Student: The target is a nuclear transport factor 2 family protein from Myxococcota.

Target sequence: MKRRAFLVLAAGAVPTVAFAQRSWHGIEIPPENEWEGPRPPRPPVGDANERAERLFAAILADDPEQARDFFFPQEPFRVLKGIADPDRYWNVLWGHYERDIHRLHAEIPAGATFERLEMTRRGGWVDRREEANAIPYWASRHDWIHYRVGEQARRFEIRTLINWGPRWYVTHLTP

Starting minibinder: SEDKEESVKEMVKDMSDFTRAELEKDYEELKAEGKVTKPASSLSDEELRELIVRHMFGLSDDDE

Structure prediction before any mutation:
């Protein structure tokens, strides 16, 4: 492990993104969220299944903080929407996530086991000036976490995942 | 932009499950910042939601 630390840094020093990265109000814009030039491709699922598994564990533990890394991060949110007070908006969305986690905890038996994240192809590119965006992103809507209670298959919806860079993040857990 | 009004409606809806105490906390922060002046007690829950969201989006007249 430690001998492989940040091999990405060695490869990432290659100037493959020399002109794709820029700051926007103090936040570096990932190539996947760039709006000048061709539309970036929809990111692959990446590590979203693993973060969805941690969300499921957070639900069983009734501890939203264990699922923070699946929620859209506050710092990039400050520039994502073209609004006057993005931190207050972020806090509203985070509060929703917390309440939904507490509600799902009450609905899902303690012995339940995570199975997988299903990301649907519903949603699409949400451009600048759509949904108050200053920065565009891909949205995946009405996605599912599949789990089991014994032999019984169950699922619950994730209303919206959006990307920041190569990673998918929750903004709305339920409708 | 013009689509901000639609986003305001959606966000007000997203706040429908906030308690009165949570709404008042956000409103008192706006008062402390000098952005609103009316007592929270004079406003309904829906009025609080709308005011808070409109300030988030920069669309309010600030109770002037």
């Amino acid at each position: 492990m430690k001998r492989r630390a940040f091999l990405v840094l060695a490869a990432g020093a290659v100037p493959t993104v020399a002109f794709a990265q820029r700051s926007w109000h103090g936040i570096e814009i990932p190539p996947e969220n760039e709006w000048e030039g061709p539309r970036p491709p929809r990111p692959p699922v990446g590590d979203a299944n693993e973060r969805a598994e941690r969300l499921f564990a957070a639900i069983l533990a009734d501890d939203p903080e264990q699922a923070r890394d699946f929620f859209f991060p506050q710092e990039p949110f400050r520039v994502l929407k073209g609004i006057a007070d993005p931190d207050r908006y972020w806090n509203v969305l985070w509060g929703h996530y917390e309440r939904d986690i507490h509600r799902l905890h009450a609905e899902i038996p303690a012995g339940a086991t995570f199975e997988r994240l299903e990301m649907t192809r519903r949603g699409g590119w949400v451009d600048r000036r759509e949904e108050a965006n200053a920065i565009p992103y891909w949205a995946s809507r009405h996605d599912w976490i599949h789990y089991r209670v014994g032999e019984q298959a169950r699922r619950f919806e994730i209303r919206t995942l959006i990307n920041w860079g190569p990673r998918w993040y929750v903004t709305h857990l339920t409708p | 932009s013009e689509d901000k009004e639609e986003s305001v409606k959606e966000m007000v809806k997203d706040m429908s499950d906030f308690t009165r105490a949570e709404l008042e906390k956000d409103y008192e922060e706006l008062k402390a910042e000098g952005k609103v002046t009316k007592p929270a007690s004079s406003l309904s829950d829906e009025e609080l939601r709308e005011l808070i969201v409109r300030h988030m989006f920069g669309l309010s007249d600030d109770d002037e």

Tutor: All structures and binding effects here are computed predictions, not experimental findings.

Student: Does editing the binder with E22->G, L30->E and M56->A sacrifice binding strength?

Tutor: Yes, predicted strength is sacrificed. In the starting design, E22 forms a salt bridge with target R99, and L30 rests against target R88. M56 lies against target R88 and Y89 while its backbone hydrogen-bonds to the target backbone at A84 and D85. The edited binder cannot be placed reliably. Losing a charge pair and nonpolar surface could explain that, but no single edit can be blamed.

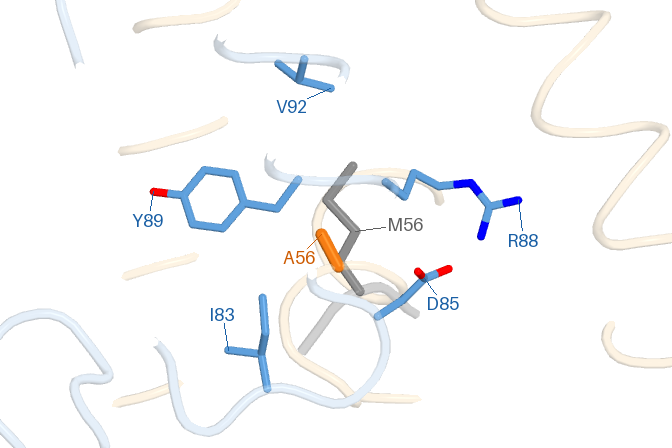
M56->A overlaid on the earlier pose near target I83, D85, R88, Y89 and V92, with the old side chain gray, the new one orange and target residues blue. Each close-up shows one of several predicted models, with close polar atoms joined by dashes; the discussion ignores those that don't recur across predictions.

Student: Assume E22->R, E29->K and L30->Y are introduced instead. Is binding predicted to drop?

Tutor: Yes, it's predicted to drop, and no dependable pose emerges. E22 and E29 originally pair with target R99 and R88, so reversing their charges probably brings repulsion. Tyrosine also adds bulk where leucine meets R88, and these effects can't be separated.

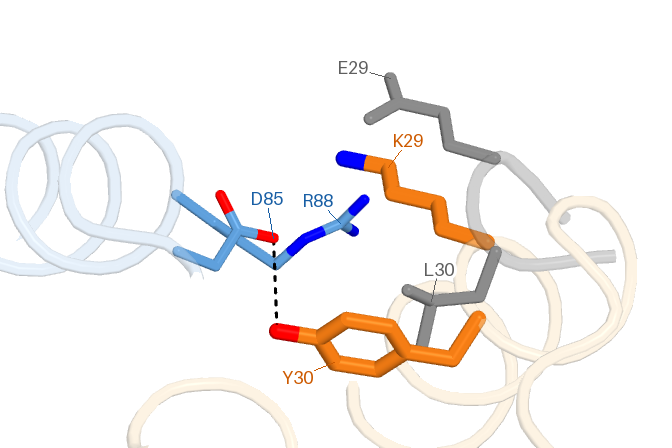
L30->Y and E29->K beside target D85 and R88.

Student: Should I expect E10->R to boost binding?

Tutor: No, expect about the same binding. In the binder's first helix, E10 forms a salt bridge with target R159, whereas the arginine only grazes target E131. That bridge appears dispensable. The starting design remains the best design so far.

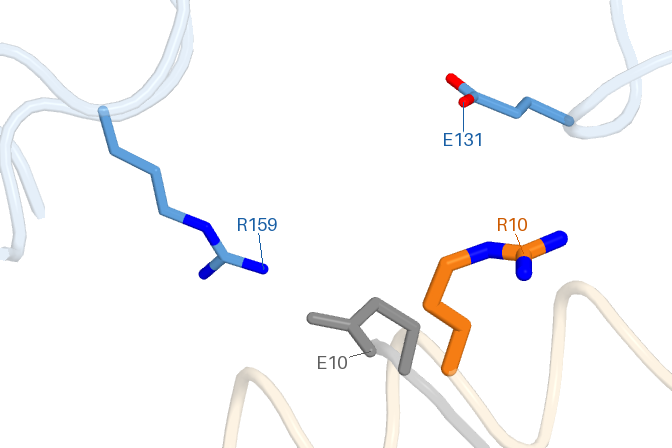
E10->R with target E131 and R159.

Student: Does L30->D alone sacrifice binding strength?

Tutor: Yes, modelled strength falls. Leucine, in the second helix, lies against target R88, and with aspartate the binder has no convincing placement. An acid might seem a natural partner for arginine, but arginine also has a hydrocarbon stem, which leucine may be well shaped to cover.

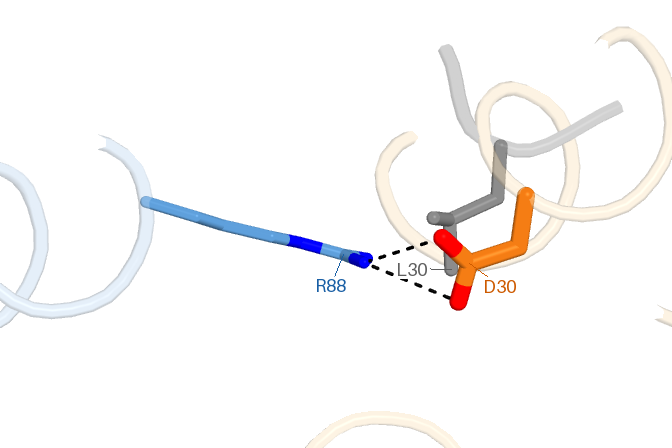
L30->D next to target R88.

Student: Assume E22->T is introduced. Is binding predicted to drop?

Tutor: Yes, a drop is predicted, and the pose becomes uncertain. Glutamate reaches from the second helix to pair with target R99. Threonine is short and neutral, so losing that salt bridge is a plausible cause.

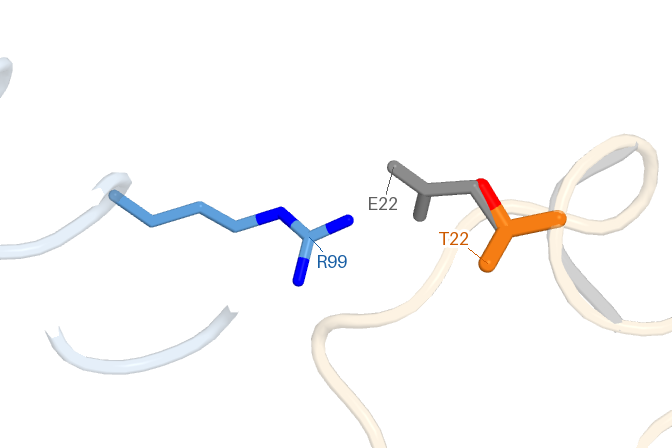
E22->T overlaid on the earlier pose beside target R99.

Student: Should I expect D14->N, E22->L and M56->Q to boost binding?

Tutor: No, expect a decline. D14, in the first helix, has a salt bridge to target R159, a hydrogen bond to target H172 and a backbone hydrogen bond to target H96. The edits neutralize it, remove the acid facing target R99, and put a polar amide where the third helix meets target R88 and Y89. No trustworthy pose shows which matters most, though replacing E22 has already proved costly in the predictions.

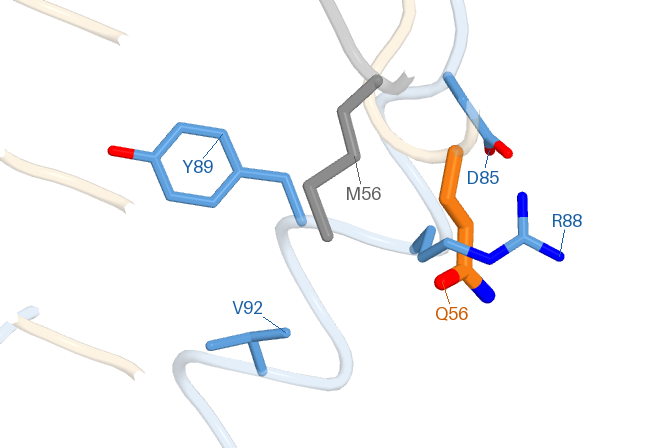
M56->Q overlaid on the earlier pose with target D85, R88, Y89 and V92.

Student: Does F57->V sacrifice binding strength?

Tutor: No, predicted strength is roughly preserved. F57, in the third helix, nestles against I83 and A132 in the target's loops. Valine gives that up and makes a backbone hydrogen bond with target A84. Elsewhere, binder D14 gains a hydrogen bond to target Y89, while binder K4 loses its bond to target G82 and binder M11 loses contact with target V92. Gains and losses may cancel, and the edit isn't kept.

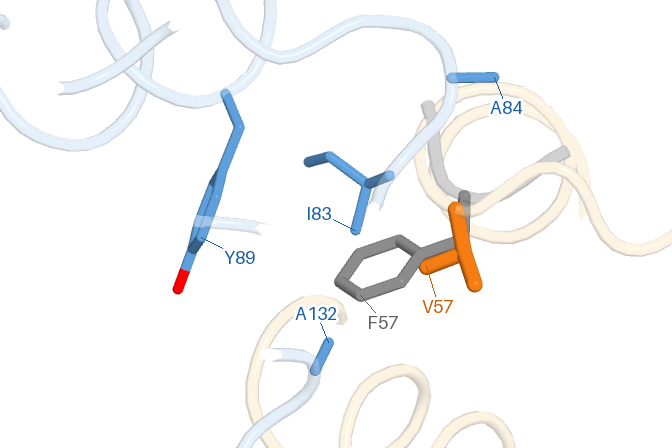
F57->V among target I83, A84, Y89 and A132.

Student: Assume S7->M is introduced. Is binding predicted to drop?

Tutor: No, it's predicted to rise. Serine, in the first helix, hardly reaches target E131 and A132. Methionine settles against both and against target Y89, although binder F57 loses its contact with A132. The longer, nonpolar side chain probably fills space that serine leaves open. This becomes the best design so far, and M7 is carried forward.

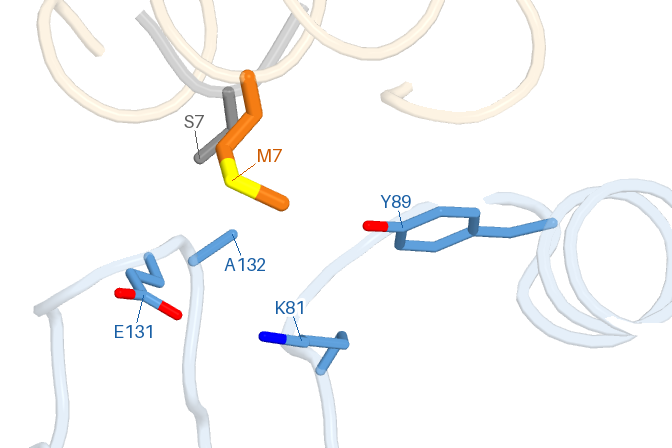
S7->M with target K81, Y89, E131 and A132.

Student: Should I expect L30->F to boost binding on that background?

Tutor: No, expect a decline. Leucine's contact with target R88 gives way to an unresolved pose. Phenylalanine is nonpolar too, so hydrophobicity alone seems insufficient. Taken with the aspartate result, this suggests that leucine's size and shape matter.

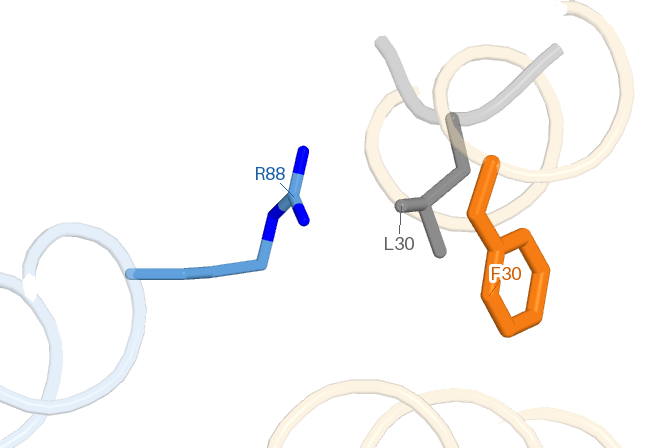
L30->F beside target R88.

Student: Does D3->P sacrifice binding strength?

Tutor: Yes, computed strength is lost. Near the start of the first helix, D3 sits against target E130 and E131 and hydrogen-bonds to the backbone of target E131 and A132. Proline keeps no lasting contact with the target. Its side chain cannot accept hydrogen bonds, which probably frees this end of the helix from the target loop.

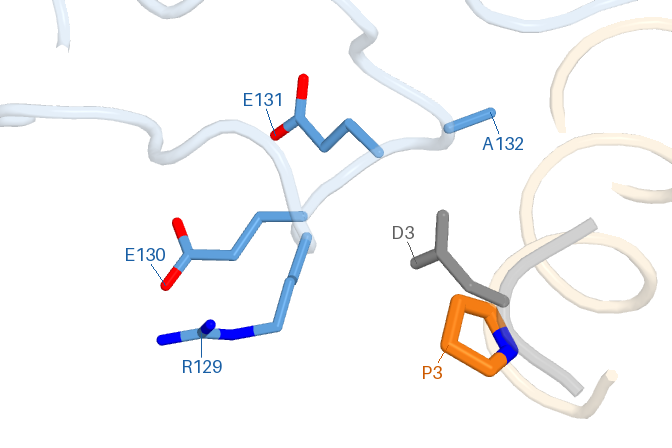
D3->P near target R129, E130, E131 and A132.

Student: Assume D3->E, M7->T and E33->D are introduced. Is binding predicted to drop?

Tutor: Yes, it's predicted to drop, with no reliable arrangement of the complex. Glutamate lengthens the acid that bonds to the target loop, threonine shortens the side chain lying against target Y89, E131 and A132, and aspartate shortens the second-helix acid paired with target R88. Charges are unchanged, so reach may be the issue, though the responsible edit is unknown.

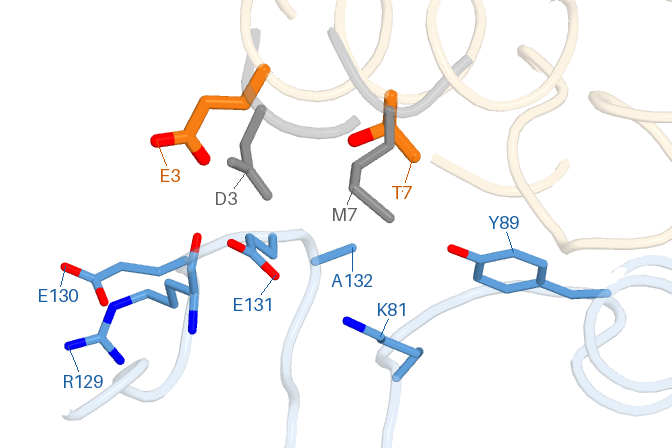
M7->T and D3->E overlaid on the earlier pose with target K81, Y89 and R129 through A132.

Student: Should I expect K4->E to boost binding?

Tutor: No, expect weaker binding, with the binder's placement in doubt. K4, in the first helix, hydrogen-bonds to the backbone of target G82. Lysine can donate a hydrogen bond to a backbone carbonyl and glutamate normally cannot, which may account for the decline.

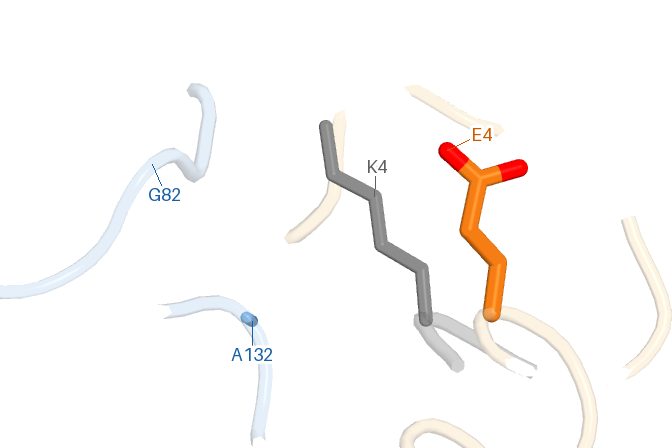
K4->E near target G82 and A132.

Student: Does F57->W sacrifice binding strength?

Tutor: Yes, strength is predicted to suffer. In the best design so far, F57 lies against target I83 and Y89, and tryptophan yields no credible pose. Since the smaller valine is tolerated in the starting design, the larger ring may simply be too bulky.

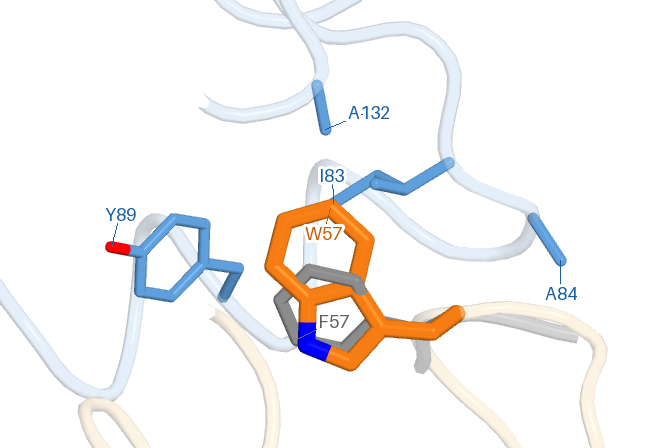
F57->W among target I83, A84, Y89 and A132.

Student: Assume E29->D is introduced. Is binding predicted to drop?

Tutor: No, it's predicted to stay about level. E29, in the second helix, has a salt bridge to target R88, which the shorter aspartate only brushes. Binder E33 also pairs with R88 and may make the loss affordable. The edit isn't carried forward.

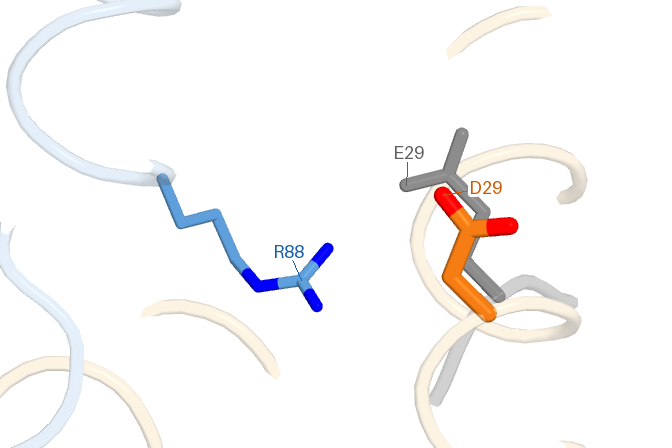
E29->D next to target R88.

Student: Should I expect D14->I to boost binding?

Tutor: Yes, a large boost is predicted. In the best design so far, D14 makes just its backbone hydrogen bond to target H96, without the starting design's links to target R159 and H172. Isoleucine instead presses against H96. A nonpolar side chain probably suits this spot better than an unpaired acid, which is costly to pull out of water. The best design so far now carries M7 and I14.

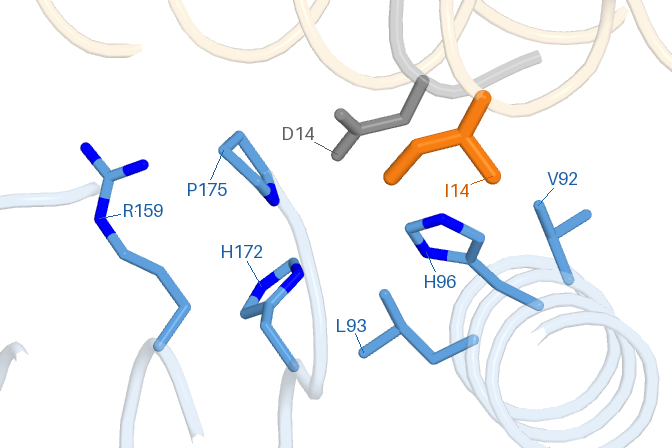
D14->I with target V92, L93, H96, R159, H172 and P175.

Student: Does M11->L sacrifice binding strength?

Tutor: Yes, predicted strength falls sharply. M11, in the first helix, rests on target Y89 and V92, and the leucine design has no dependable pose. Both residues are nonpolar, but methionine is slender and flexible while leucine is branched. The fit against this target helix may be too close to accept a branch.

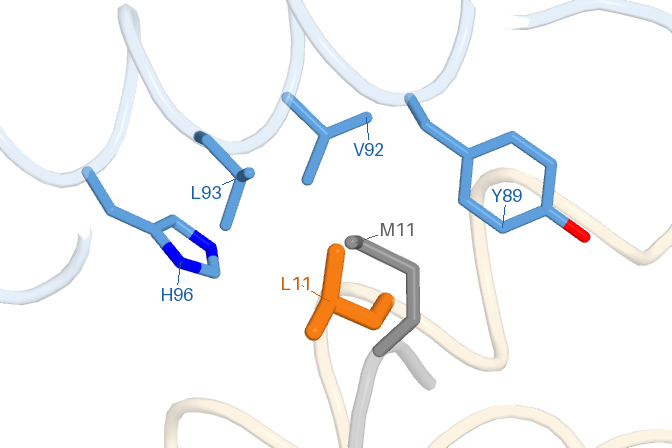
M11->L beside target Y89, V92, L93 and H96.

Student: Assume H55->N, M56->I and D61->T are introduced. Is binding predicted to drop?

Tutor: No, it's predicted to rise, and all three edits are kept. In the third helix, N55 skims target A84 and D85 just as histidine does. I56 retains methionine's backbone hydrogen bonds to those residues and its packing against target R88 and Y89. Binder position 61, in a loop, has no persistent target contact either way. The contacts don't explain the gain, and no edit can be credited alone.

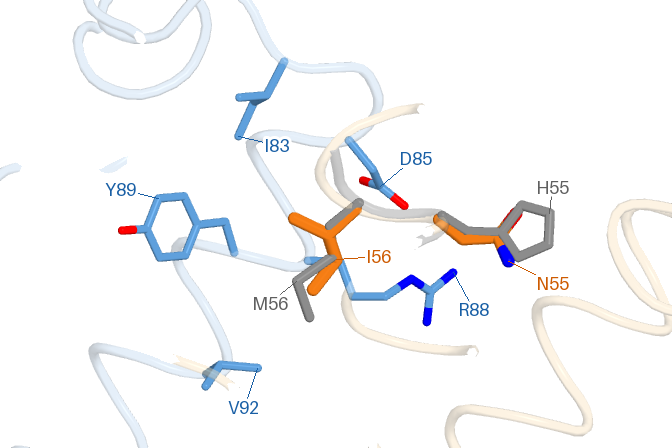
M56->I and H55->N near target I83, D85, R88, Y89 and V92.

Student: Which design is best overall?

Tutor: The one combining S7->M, D14->I, H55->N, M56->I and D61->T. It is predicted to bind far better than the start, and its interface is modelled with confidence.

Final sequence: SEDKEEMVKEMVKIMSDFTRAELEKDYEELKAEGKVTKPASSLSDEELRELIVRNIFGLSTDDE

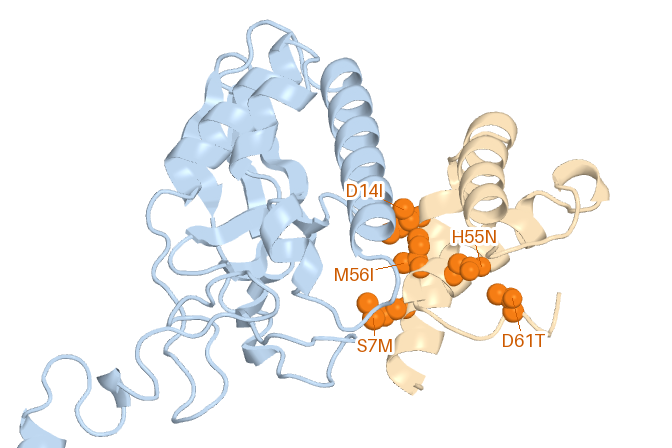
The whole final complex, with the target pale blue, the binder pale orange and side chains that differ from the start as orange spheres.

Student: What does this target want from a binder?

Tutor: The predictions favor a well-fitted nonpolar face against the target helix bearing Y89, V92 and H96. Binder M7, M11 and I14 have the clearest support, with M15 and F18 also touching target V92. Near the binder's tip, they favor aspartate at 3 and lysine at 4, which hydrogen-bond to the backbone of target loops.

For the target's arginines, they favor glutamate at binder position 22 facing R99 and leucine at 30 against R88. Binder D26, E29 and E33 also pair with R88 in the final design, although E29 can be shortened and E33 sits near the like charge of target D85. In the third helix, I56 combines backbone hydrogen bonds with nonpolar packing, and F57 covers target I83 and Y89.

The predictions argue against proline at binder position 3, charge reversal at 4, leucine at 11, losing the acid at 22, aspartate or phenylalanine at 30, and tryptophan at 57. At the nonpolar sites they favor a matching shape, since even a swap between similar side chains can be costly.